Interviewer: The target is a rhodanese-related sulfurtransferase from Bacillales: MDILNWLEHWFHNNCNGDWEHCHGIRIGTLDNPGWCVEISLFETYLEDSPFRNVKIERSNDDWIHCTAEDNVFKGYGGVKNLEEILNIFRKWASG

The starting nanobody, numbered sequentially along its chain, is: EVQLVESGGGLVQAGGSLGLSCSASGLIDTIKLMGWYRQAPGKQREFVARITDKGRTTYADTVKGRFTISRDNAKNTVYLQMNSLKPEDTAVYYCSSYTSEGEDYWGQGTLVTVSS

Computed backbone of the complex, before any changes:
């Protein structure tokens, strides 16, 4: 299953008529440049689940920082790292 | 694969109660969520209630306070206790599961009819 289809399924399975209005998923850009991914874990099966922080620095354009503090998954990365950030989330959510 | 079998549907008077159950079999260790959806004639299937593998529950606003989802891990069975039933609760109720592989599985559905 490709990562976007997987994310759509995950998102839909967390919708309850309220969560998707108050929480949800946000993907945006950084000034550096790069990507910012924020996924609310509140009321999901990942709420309060342990996450091992990810810090990968390969170059100025190729880097990833992921955390899951306060029930929000936060993934930051370089211009080419969006899919990799989402796959880090997928691997954790599938474990 | 996961297989889901619902039971407990039937005819009930408004204000009454009914319990549904859903037995899971197959690769049950992969299940992250189990829940209930319903579909009334001519309408879209809608979310009713969900329970996580850790026991966290959530409900649609239309059923909060009236319906309770629960889980018996030993029997791999999820229950939906429906109280204070209304005619608008009439629908086919489907058990669902969501797995670690990102796959959805559905039961055959069980009809609940609430007469006024």
């Amino acid at each position: 299953m490709d990562i976007l289809n997987w994310l759509e399924h995950w998102f839909h399975n967390n919708c309850n008529g309220d969560w998707e209005h108050c929480h949800g998923i946000r993907i945006g850009t950084l000034d550096n440049p790069g990507w910012c991914v924020e996924i609310s874990l509140f009321e999901t099966y990942l709420e309060d689940s342990p996450f091992r922080n990810v810090k990968i620095e390969r170059s100025n354009d190729d880097w990833i920082h992921c955390t899951a503090e306060d029930n929000v998954f936060k993934g930051y990365g370089g211009v080419k790292n969006l899919e990799e950030i989402l796959n880090i989330f997928r691997k954790w959510a599938s474990g | 694969e996961v297989q889901l079998v619902e039971s407990g549907g039937g005819l009930v008077q408004a204000g009454g109660s009914l319990g549904l159950s859903c037995s899971a079999s197959g690769l049950i260790d992969t299940i992250k969520l189990m829940g209930w959806y319903r579909q009334a004639p001519g309408k879209q299937r809608e979310f009713v209630a969900r329970i996580t593998d850790k026991g966290r529950t959530t409900y649609a606003d239309t059923v909060k306070g009236r319906f309770t989802i629960s889980r018996d891990n030993a029997k791999n069975t999820v229950y939906l206790q429906m109280n204070s039933l209304k005619p608008e609760d009439t629908a086919v109720y489907y058990c669902s599961s969501y797995t670690s592989e990102g796959e959805d599985y559905w039961g055959q559905g069980t009809l609940v009819t609430v007469s006024s």

All structures and binding outcomes here are computed predictions, not measurements.

In the first round, how does L33D alter the way the binder recognises the target?

Designer: Predicted recognition improves greatly. In the binder's CDR1, Leu33 rests against the target's Asn13 and Tyr45. Aspartate keeps the Tyr45 contact and hydrogen-bonds to Asn13, whose amide probably suits a short polar partner.

The binder's Tyr98 and Ser100 also gain hydrogen bonds to the target's Trp10 backbone and Trp6, respectively. Bonds are lost from binder Arg50 to the target's Cys15 backbone, Thr58 to target Asn16, and Asp104 to target Asn13. This variant becomes the parent.

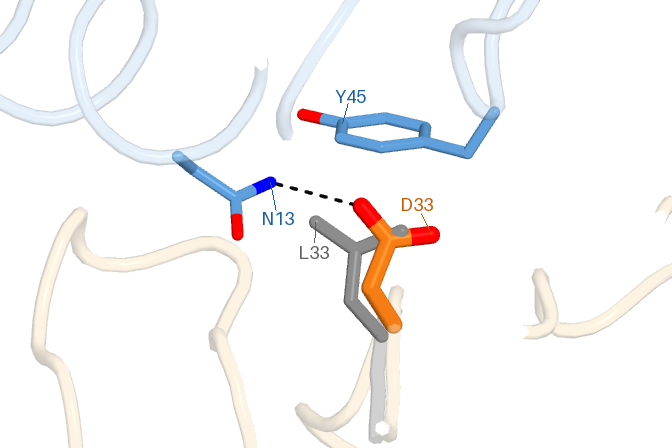
L33D beside target Asn13 and Tyr45, with the old side chain gray, the new one orange and target residues blue. Here and below, any dashes link polar atoms that lie close in one sampled model; the description keeps to bonds found in a majority of the models.

Interviewer: Does the E103K variant gain or lose affinity for the target?

Designer: It loses predicted affinity, so the parent stays. Either side chain at this CDR3 position only grazes the target's Met1, but the neighbouring binder Gly102 loses its backbone hydrogen bond to target His9. The charge reversal may disturb how the loop sits.

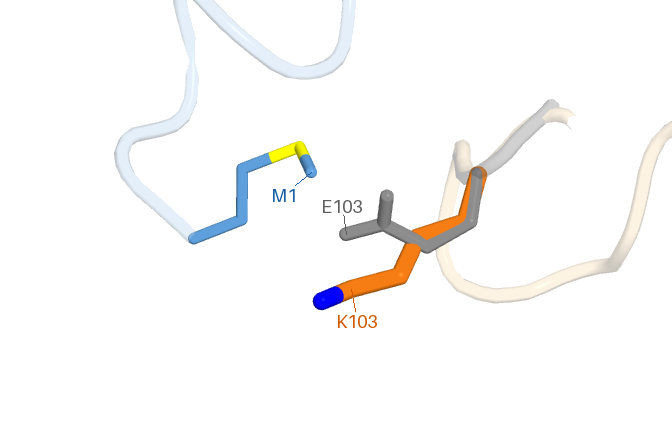
E103K shown with the target's Met1.

Interviewer: Is Y98T a gain or a loss for binding, in your view?

Designer: Seemingly a large loss, as modelled. The binder's Tyr98, in CDR3, lies against target His9, Trp10, Asn13 and Tyr45, and hydrogen-bonds to the Trp10 backbone. With threonine, no reliable binding arrangement emerges. It is probably too short to span the target's helix and the Tyr45 loop as the ring does.

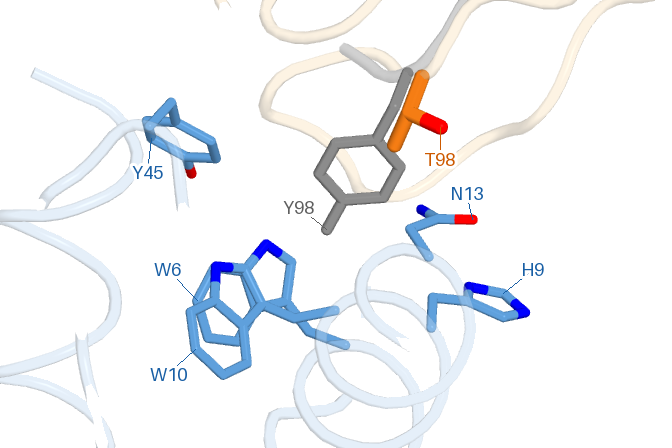
Y98T among target Trp6, His9, Trp10, Asn13 and Tyr45.

Interviewer: Is binding impaired by E101F together with G102W?

Designer: Yes, predicted binding is severely impaired. In the parent's CDR3, Glu101 brushes target Met1 and Trp6, while the Gly102 backbone bonds to target His9. The variant cannot be placed with confidence. Two bulky rings may crowd the loop, though neither mutation can be blamed separately.

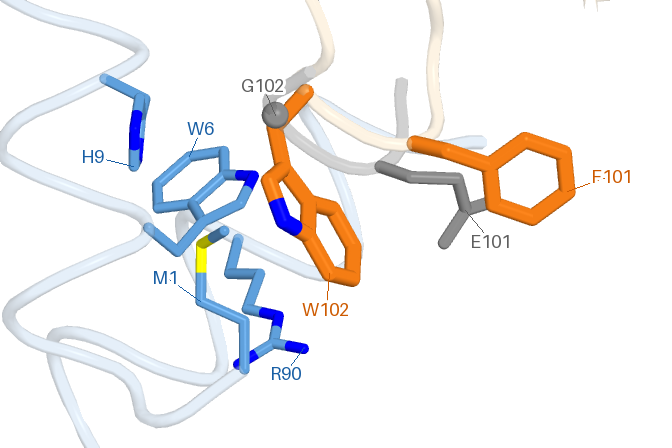
E101F and G102W with target Met1, Trp6, His9 and Arg90.

Interviewer: What does R50G do to recognition?

Designer: Recognition is predicted to worsen sharply. The binder's Arg50 reaches from CDR2 to hydrogen-bond with the backbone of target Asn13. Glycine has no side chain to offer, and the variant's position on the target is uncertain. Arginine's reach and donor groups probably matter here.

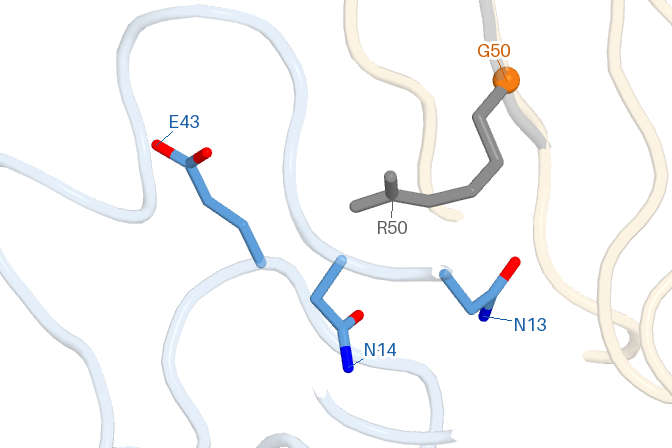
R50G laid onto the parent's pose, with target Asn13, Asn14 and Glu43.

Interviewer: Tell me whether Y98K gains or loses affinity.

Designer: It loses a great deal of predicted affinity, and no dependable complex emerges. Lysine is long, but also flexible and charged. It presumably cannot replace the flat ring lying against target His9, Trp10, Asn13 and Tyr45, so length alone seems insufficient.

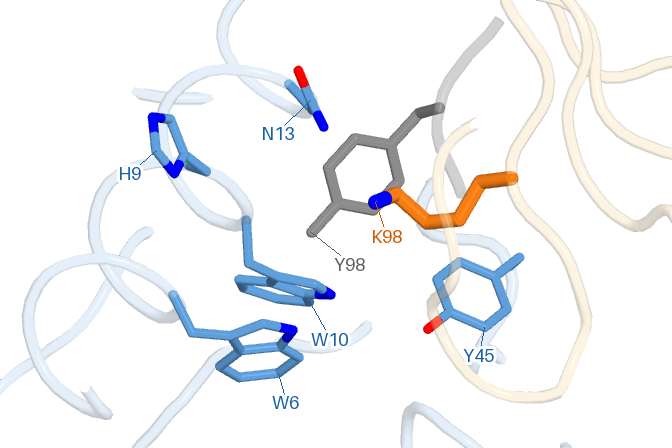
Y98K with target Trp6, His9, Trp10, Asn13 and Tyr45.

Interviewer: Would you call K32I with Y98E a gain or a loss?

Designer: A large predicted loss. The parent's Lys32, in CDR1, leans on target Tyr45 and hydrogen-bonds to the backbone of target Gly95. Isoleucine's side chain cannot donate such a bond, and glutamate puts a charge where the binder's ring was. The variant has no trustworthy placement, and the two effects cannot be separated.

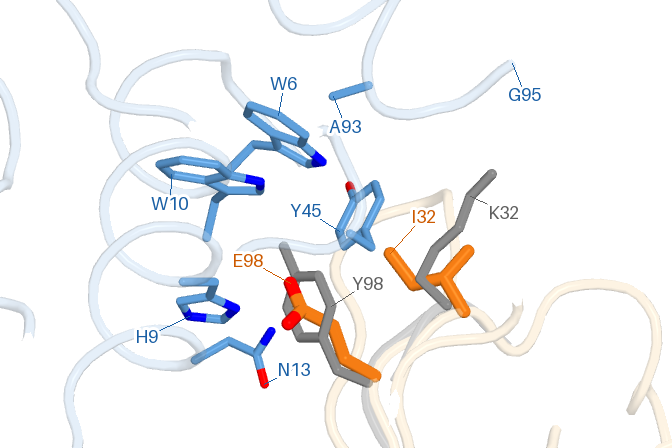
K32I and Y98E laid onto the parent's pose, with target residues including His9, Trp10, Tyr45 and Gly95.

Interviewer: Is binding impaired by S100G with D104T?

Designer: Not at all; predicted binding is enhanced. Both are in the binder's CDR3. Gly100 gives up serine's packing against target Ser94 but keeps the backbone hydrogen bonds to target Trp6 and Ser94. Asp104 only skims target Asn13, and Thr104 makes no lasting contact. These contacts don't explain the gain, and neither mutation is tested alone. Both join L33D in the new parent.

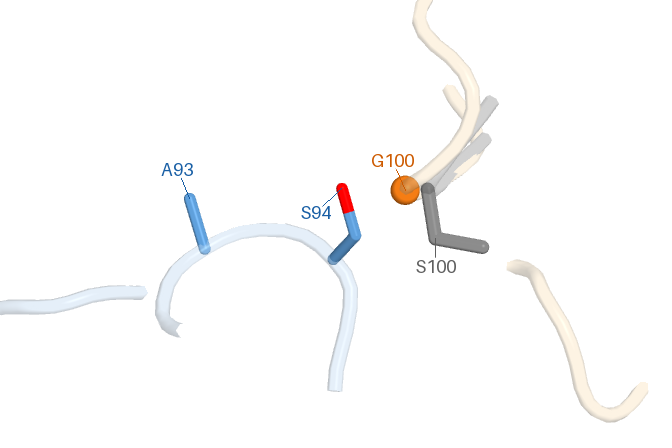
S100G beside target Ala93 and Ser94.

Interviewer: How do D53L and Y98I together alter recognition?

Designer: Computed recognition worsens greatly, with no convincing bound arrangement. The binder's Asp53, in CDR2, has only a glancing contact with target Tyr45, whereas Tyr98 is central. Losing that ring is the likelier cause, though Leu53 may contribute.

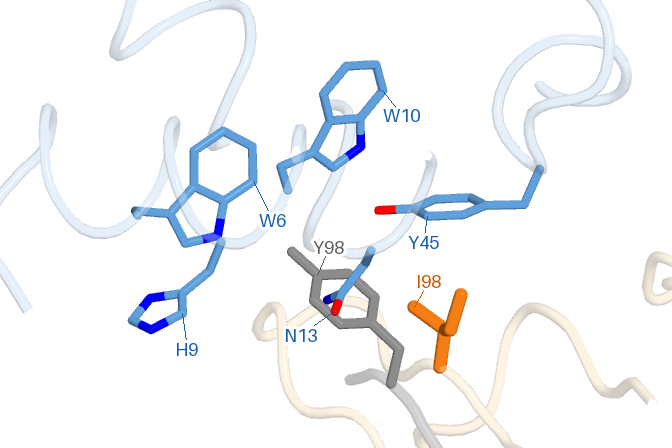
Y98I among target Trp6, His9, Trp10, Asn13 and Tyr45.

Interviewer: Does pairing R50K with Y98I gain or lose affinity?

Designer: Predicted affinity falls steeply. In this parent, Arg50 bonds to the backbones of target Asn13 and Glu43; lysine keeps only the Glu43 bond. Ile98 touches target Asn13 but loses His9, Trp10 and Tyr45. The binder's Thr104 gains a hydrogen bond to Asn13, while Asp33 loses its own and Gly102 lets go of target His9. A branched hydrophobic residue seems a poor substitute for the ring, although R50K may share the blame.

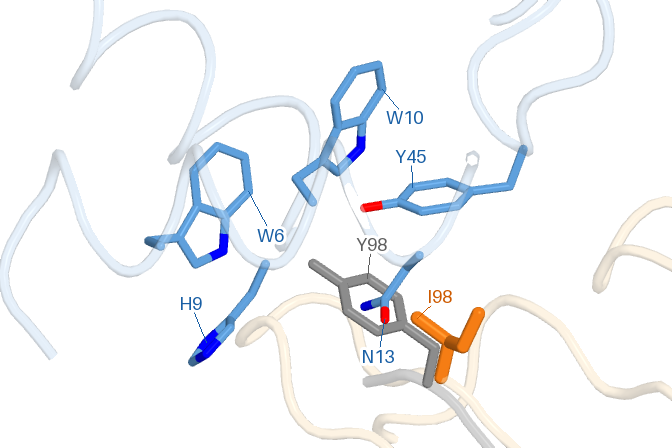
Y98I shown with target Trp6, His9, Trp10, Asn13 and Tyr45.

Interviewer: Is D33A with Y98F a gain or a loss for binding?

Designer: Seemingly a loss, by the prediction. The binder's Phe98 keeps tyrosine's packing but, lacking the hydroxyl, loses the bond to the target's Trp10 backbone. Ala33 has no stable contact, giving up target Asn13 and Tyr45. Either change could be responsible. The setback is smaller than with the other Tyr98 replacements so far, which suggests that the ring itself has value.

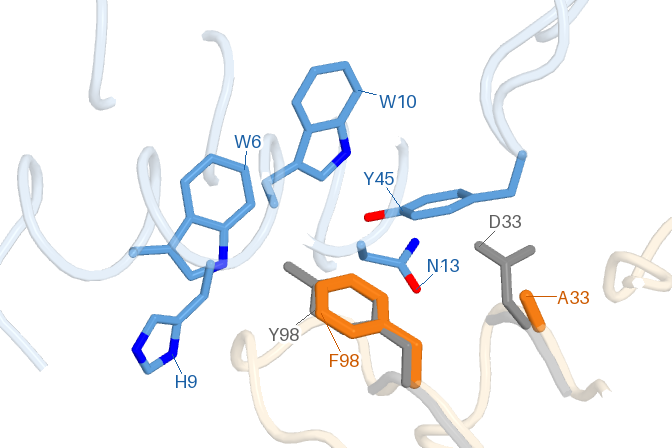
D33A and Y98F with target Trp6, His9, Trp10, Asn13 and Tyr45.

Interviewer: Is binding impaired by K54V plus Y98I?

Designer: Yes, heavily, in the prediction. Valine cannot make the side-chain hydrogen bond that the binder's Lys54, in CDR2, offers target Ser49, and isoleucine again removes the ring. The modelled complex is too uncertain to read, so the cost of K54V itself is unknown.

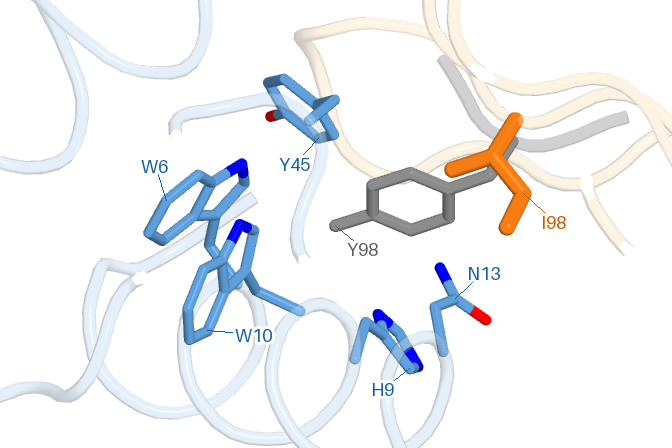
Y98I beside target Trp6, His9, Trp10, Asn13 and Tyr45.

Interviewer: How does K32L alone alter recognition?

Designer: Modelled recognition worsens. The parent's Lys32 rests against target Tyr45 and Ser94 and bonds to the backbone of target Gly95. Leucine keeps only the Tyr45 contact. That suggests lysine does two jobs, packing with its hydrocarbon stem and hydrogen-bonding with its charged tip.

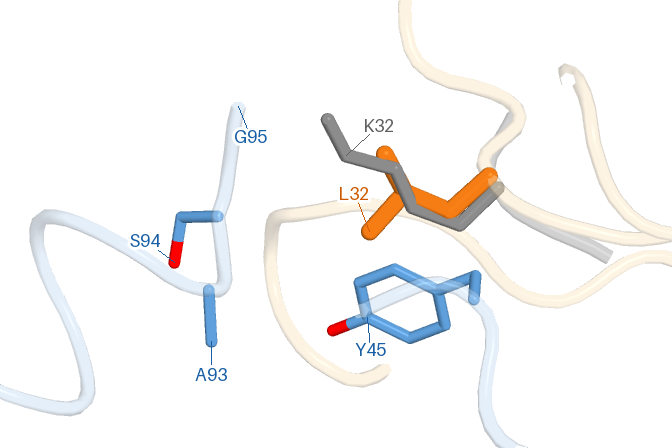
K32L with target Tyr45, Ala93, Ser94 and Gly95.

Interviewer: Tell me whether Y98N gains or loses affinity.

Designer: It suffers a large loss of predicted affinity. The binder's Asn98 reaches only target Asn13, leaving His9, Trp10 and Tyr45. As in the R50K and Y98I round, binder Thor104 picks up a hydrogen bond to Asn13 while Asp33 and Gly102 lose theirs to the target. The ring therefore seems to help position other binder contacts too.

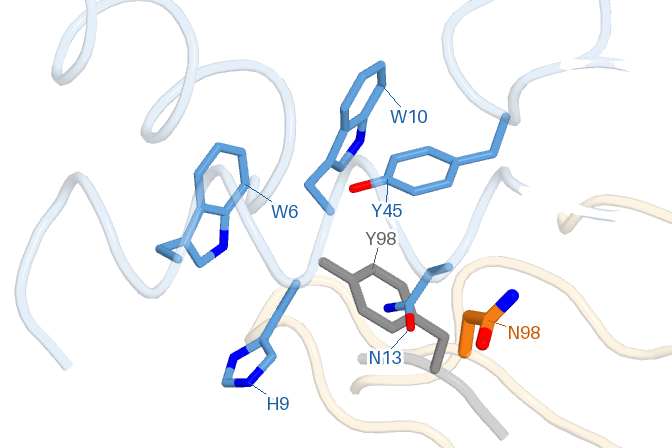
Y98N among target Trp6, His9, Trp10, Asn13 and Tyr45.

Interviewer: In your view, is D33Y a gain or a loss?

Designer: A large computed loss. The binder's Tyr33 trades aspartate's bond with target Asn13 for bonds to target Asn14 and the Tyr45 backbone, and lies against Asn14, Thr44 and Tyr45. Binder Thr104 also gains a bond to Asn13. However, Tyr98 loses its packing against target His9 and its bond to the Trp10 backbone. The added bulk may displace contacts more valuable than those it creates.

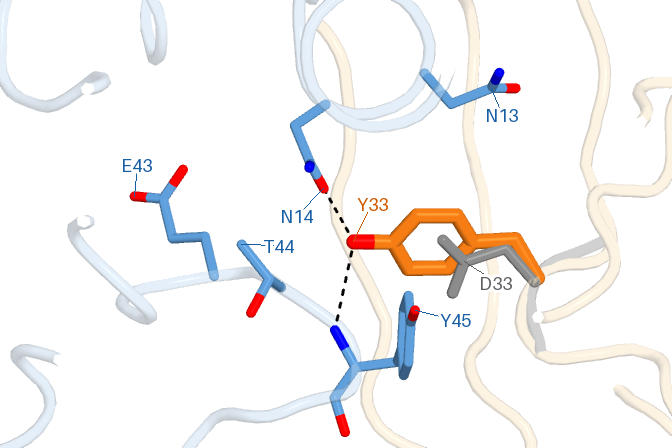
D33Y with target Asn13, Asn14, Glu43, Thr44 and Tyr45.

Interviewer: Is binding impaired by D33G with K54N?

Designer: Yes, it is predicted to be much weaker. The binder's Gly33 makes no persistent contact. Asn54 exchanges the bond to target Ser49 for bonds to the target's Tyr45 and Glu47 backbones and packing against Tyr45, while Arg50 regains the target's Cys15 backbone. Yet binder Tyr98 loses its hold on target His9 and Trp10. That may outweigh the new bonds, though the mutations' separate roles are unresolved.

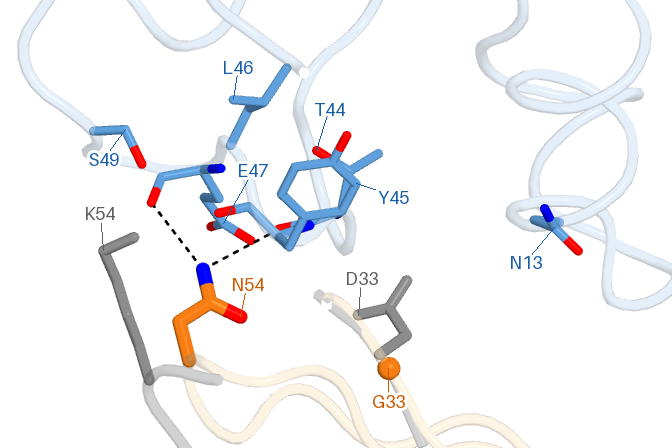
D33G and K54N with target residues including Asn13, Tyr45, Glu47 and Ser49.

Interviewer: How do D33L and T58S alter recognition?

Designer: Predicted recognition worsens. The restored Leu33 sits against target Asn13 and Tyr45 without aspartate's hydrogen bond. In CDR2, Thr58 hardly reaches target Asn16 and Glu43, whereas serine bonds to Asn16. Binder Arg50 and Lys54 gain bonds to the target's Cys15 and Glu47 backbones, respectively, and Glu101 meets target Ser94. But the bonds from Tyr98 to target Trp10 and from Gly102 to target His9 disappear. Together with the first round, this suggests that Asp33 helps seat Tyr98, although T58S is not tested separately.

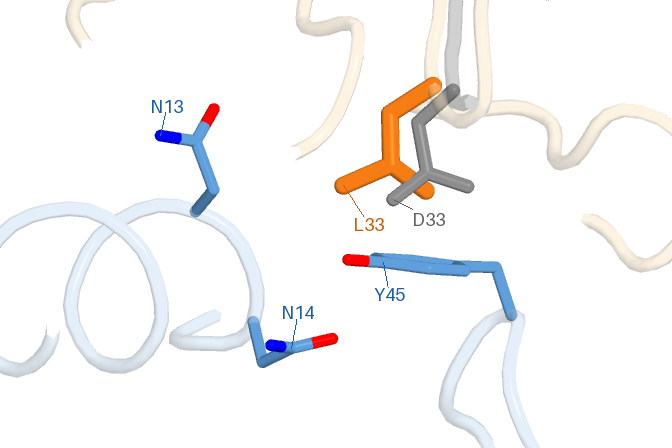
D33L beside target Asn13, Asn14 and Tyr45.

Interviewer: Which design is best overall?

Designer: The parent carrying L33D, S100G and D104T. Its predicted binding is far better than the starting design's, and its interface is modelled with confidence: EVQLVESGGGLVQAGGSLGLSCSASGLIDTIKDMGWYRQAPGKQREFVARITDKGRTTYADTVKGRFTISRDNAKNTVYLQMNSLKPEDTAVYYCSSYTGEGETYWGQGTLVTVSS

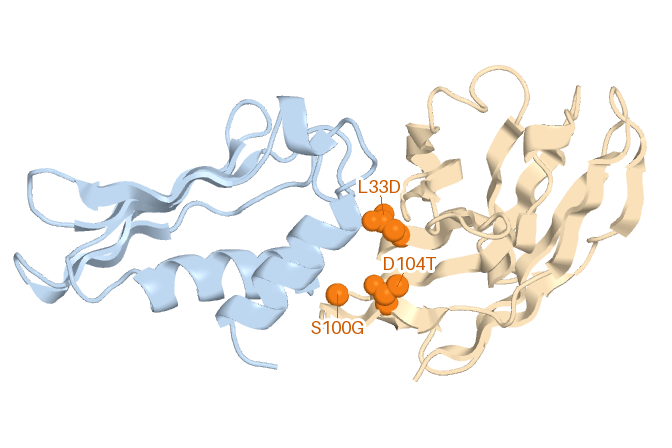
The whole final complex, with the target pale blue, the binder pale orange and side chains that differ from the start as orange spheres.

Interviewer: What does this target want from a binder?

Designer: The predictions favor tyrosine at binder position 98, bridging the target's helical His9, Trp10 and Asn13 and its loop residue Tyr45, with a hydrogen bond to the Trp10 backbone. At position 33 they favor aspartate, a short acceptor that bonds to target Asn13 and appears to leave the ring well seated.

Around that core, they favor long, positively charged donors: Lys32 for the target's Gly95 backbone and Arg50 for its Asn13 and Glu43 backbones. In CDR3, glycines at 100 and 102 suffice for backbone bonds to target Trp6, Ser94 and His9.

The best design also sets Phe47 against target Asn16 and Thr52 against target Tyr45, bonds Lys54 to target Ser49, and forms salt bridges from Arg56 to target Glu47 and Asp48. No round isolates these positions, so their preferences are less certain.

The predictions argue against replacing Tyr98, especially with a non-aromatic residue, and against removing Arg50's side chain, making position 32 hydrophobic or reversing the charge at 103. They also disfavor a bulky ring at 33, or rings at 101 and 102 together. Extra contacts elsewhere are not expected to compensate for loosening Tyr98's fit against the target's helix.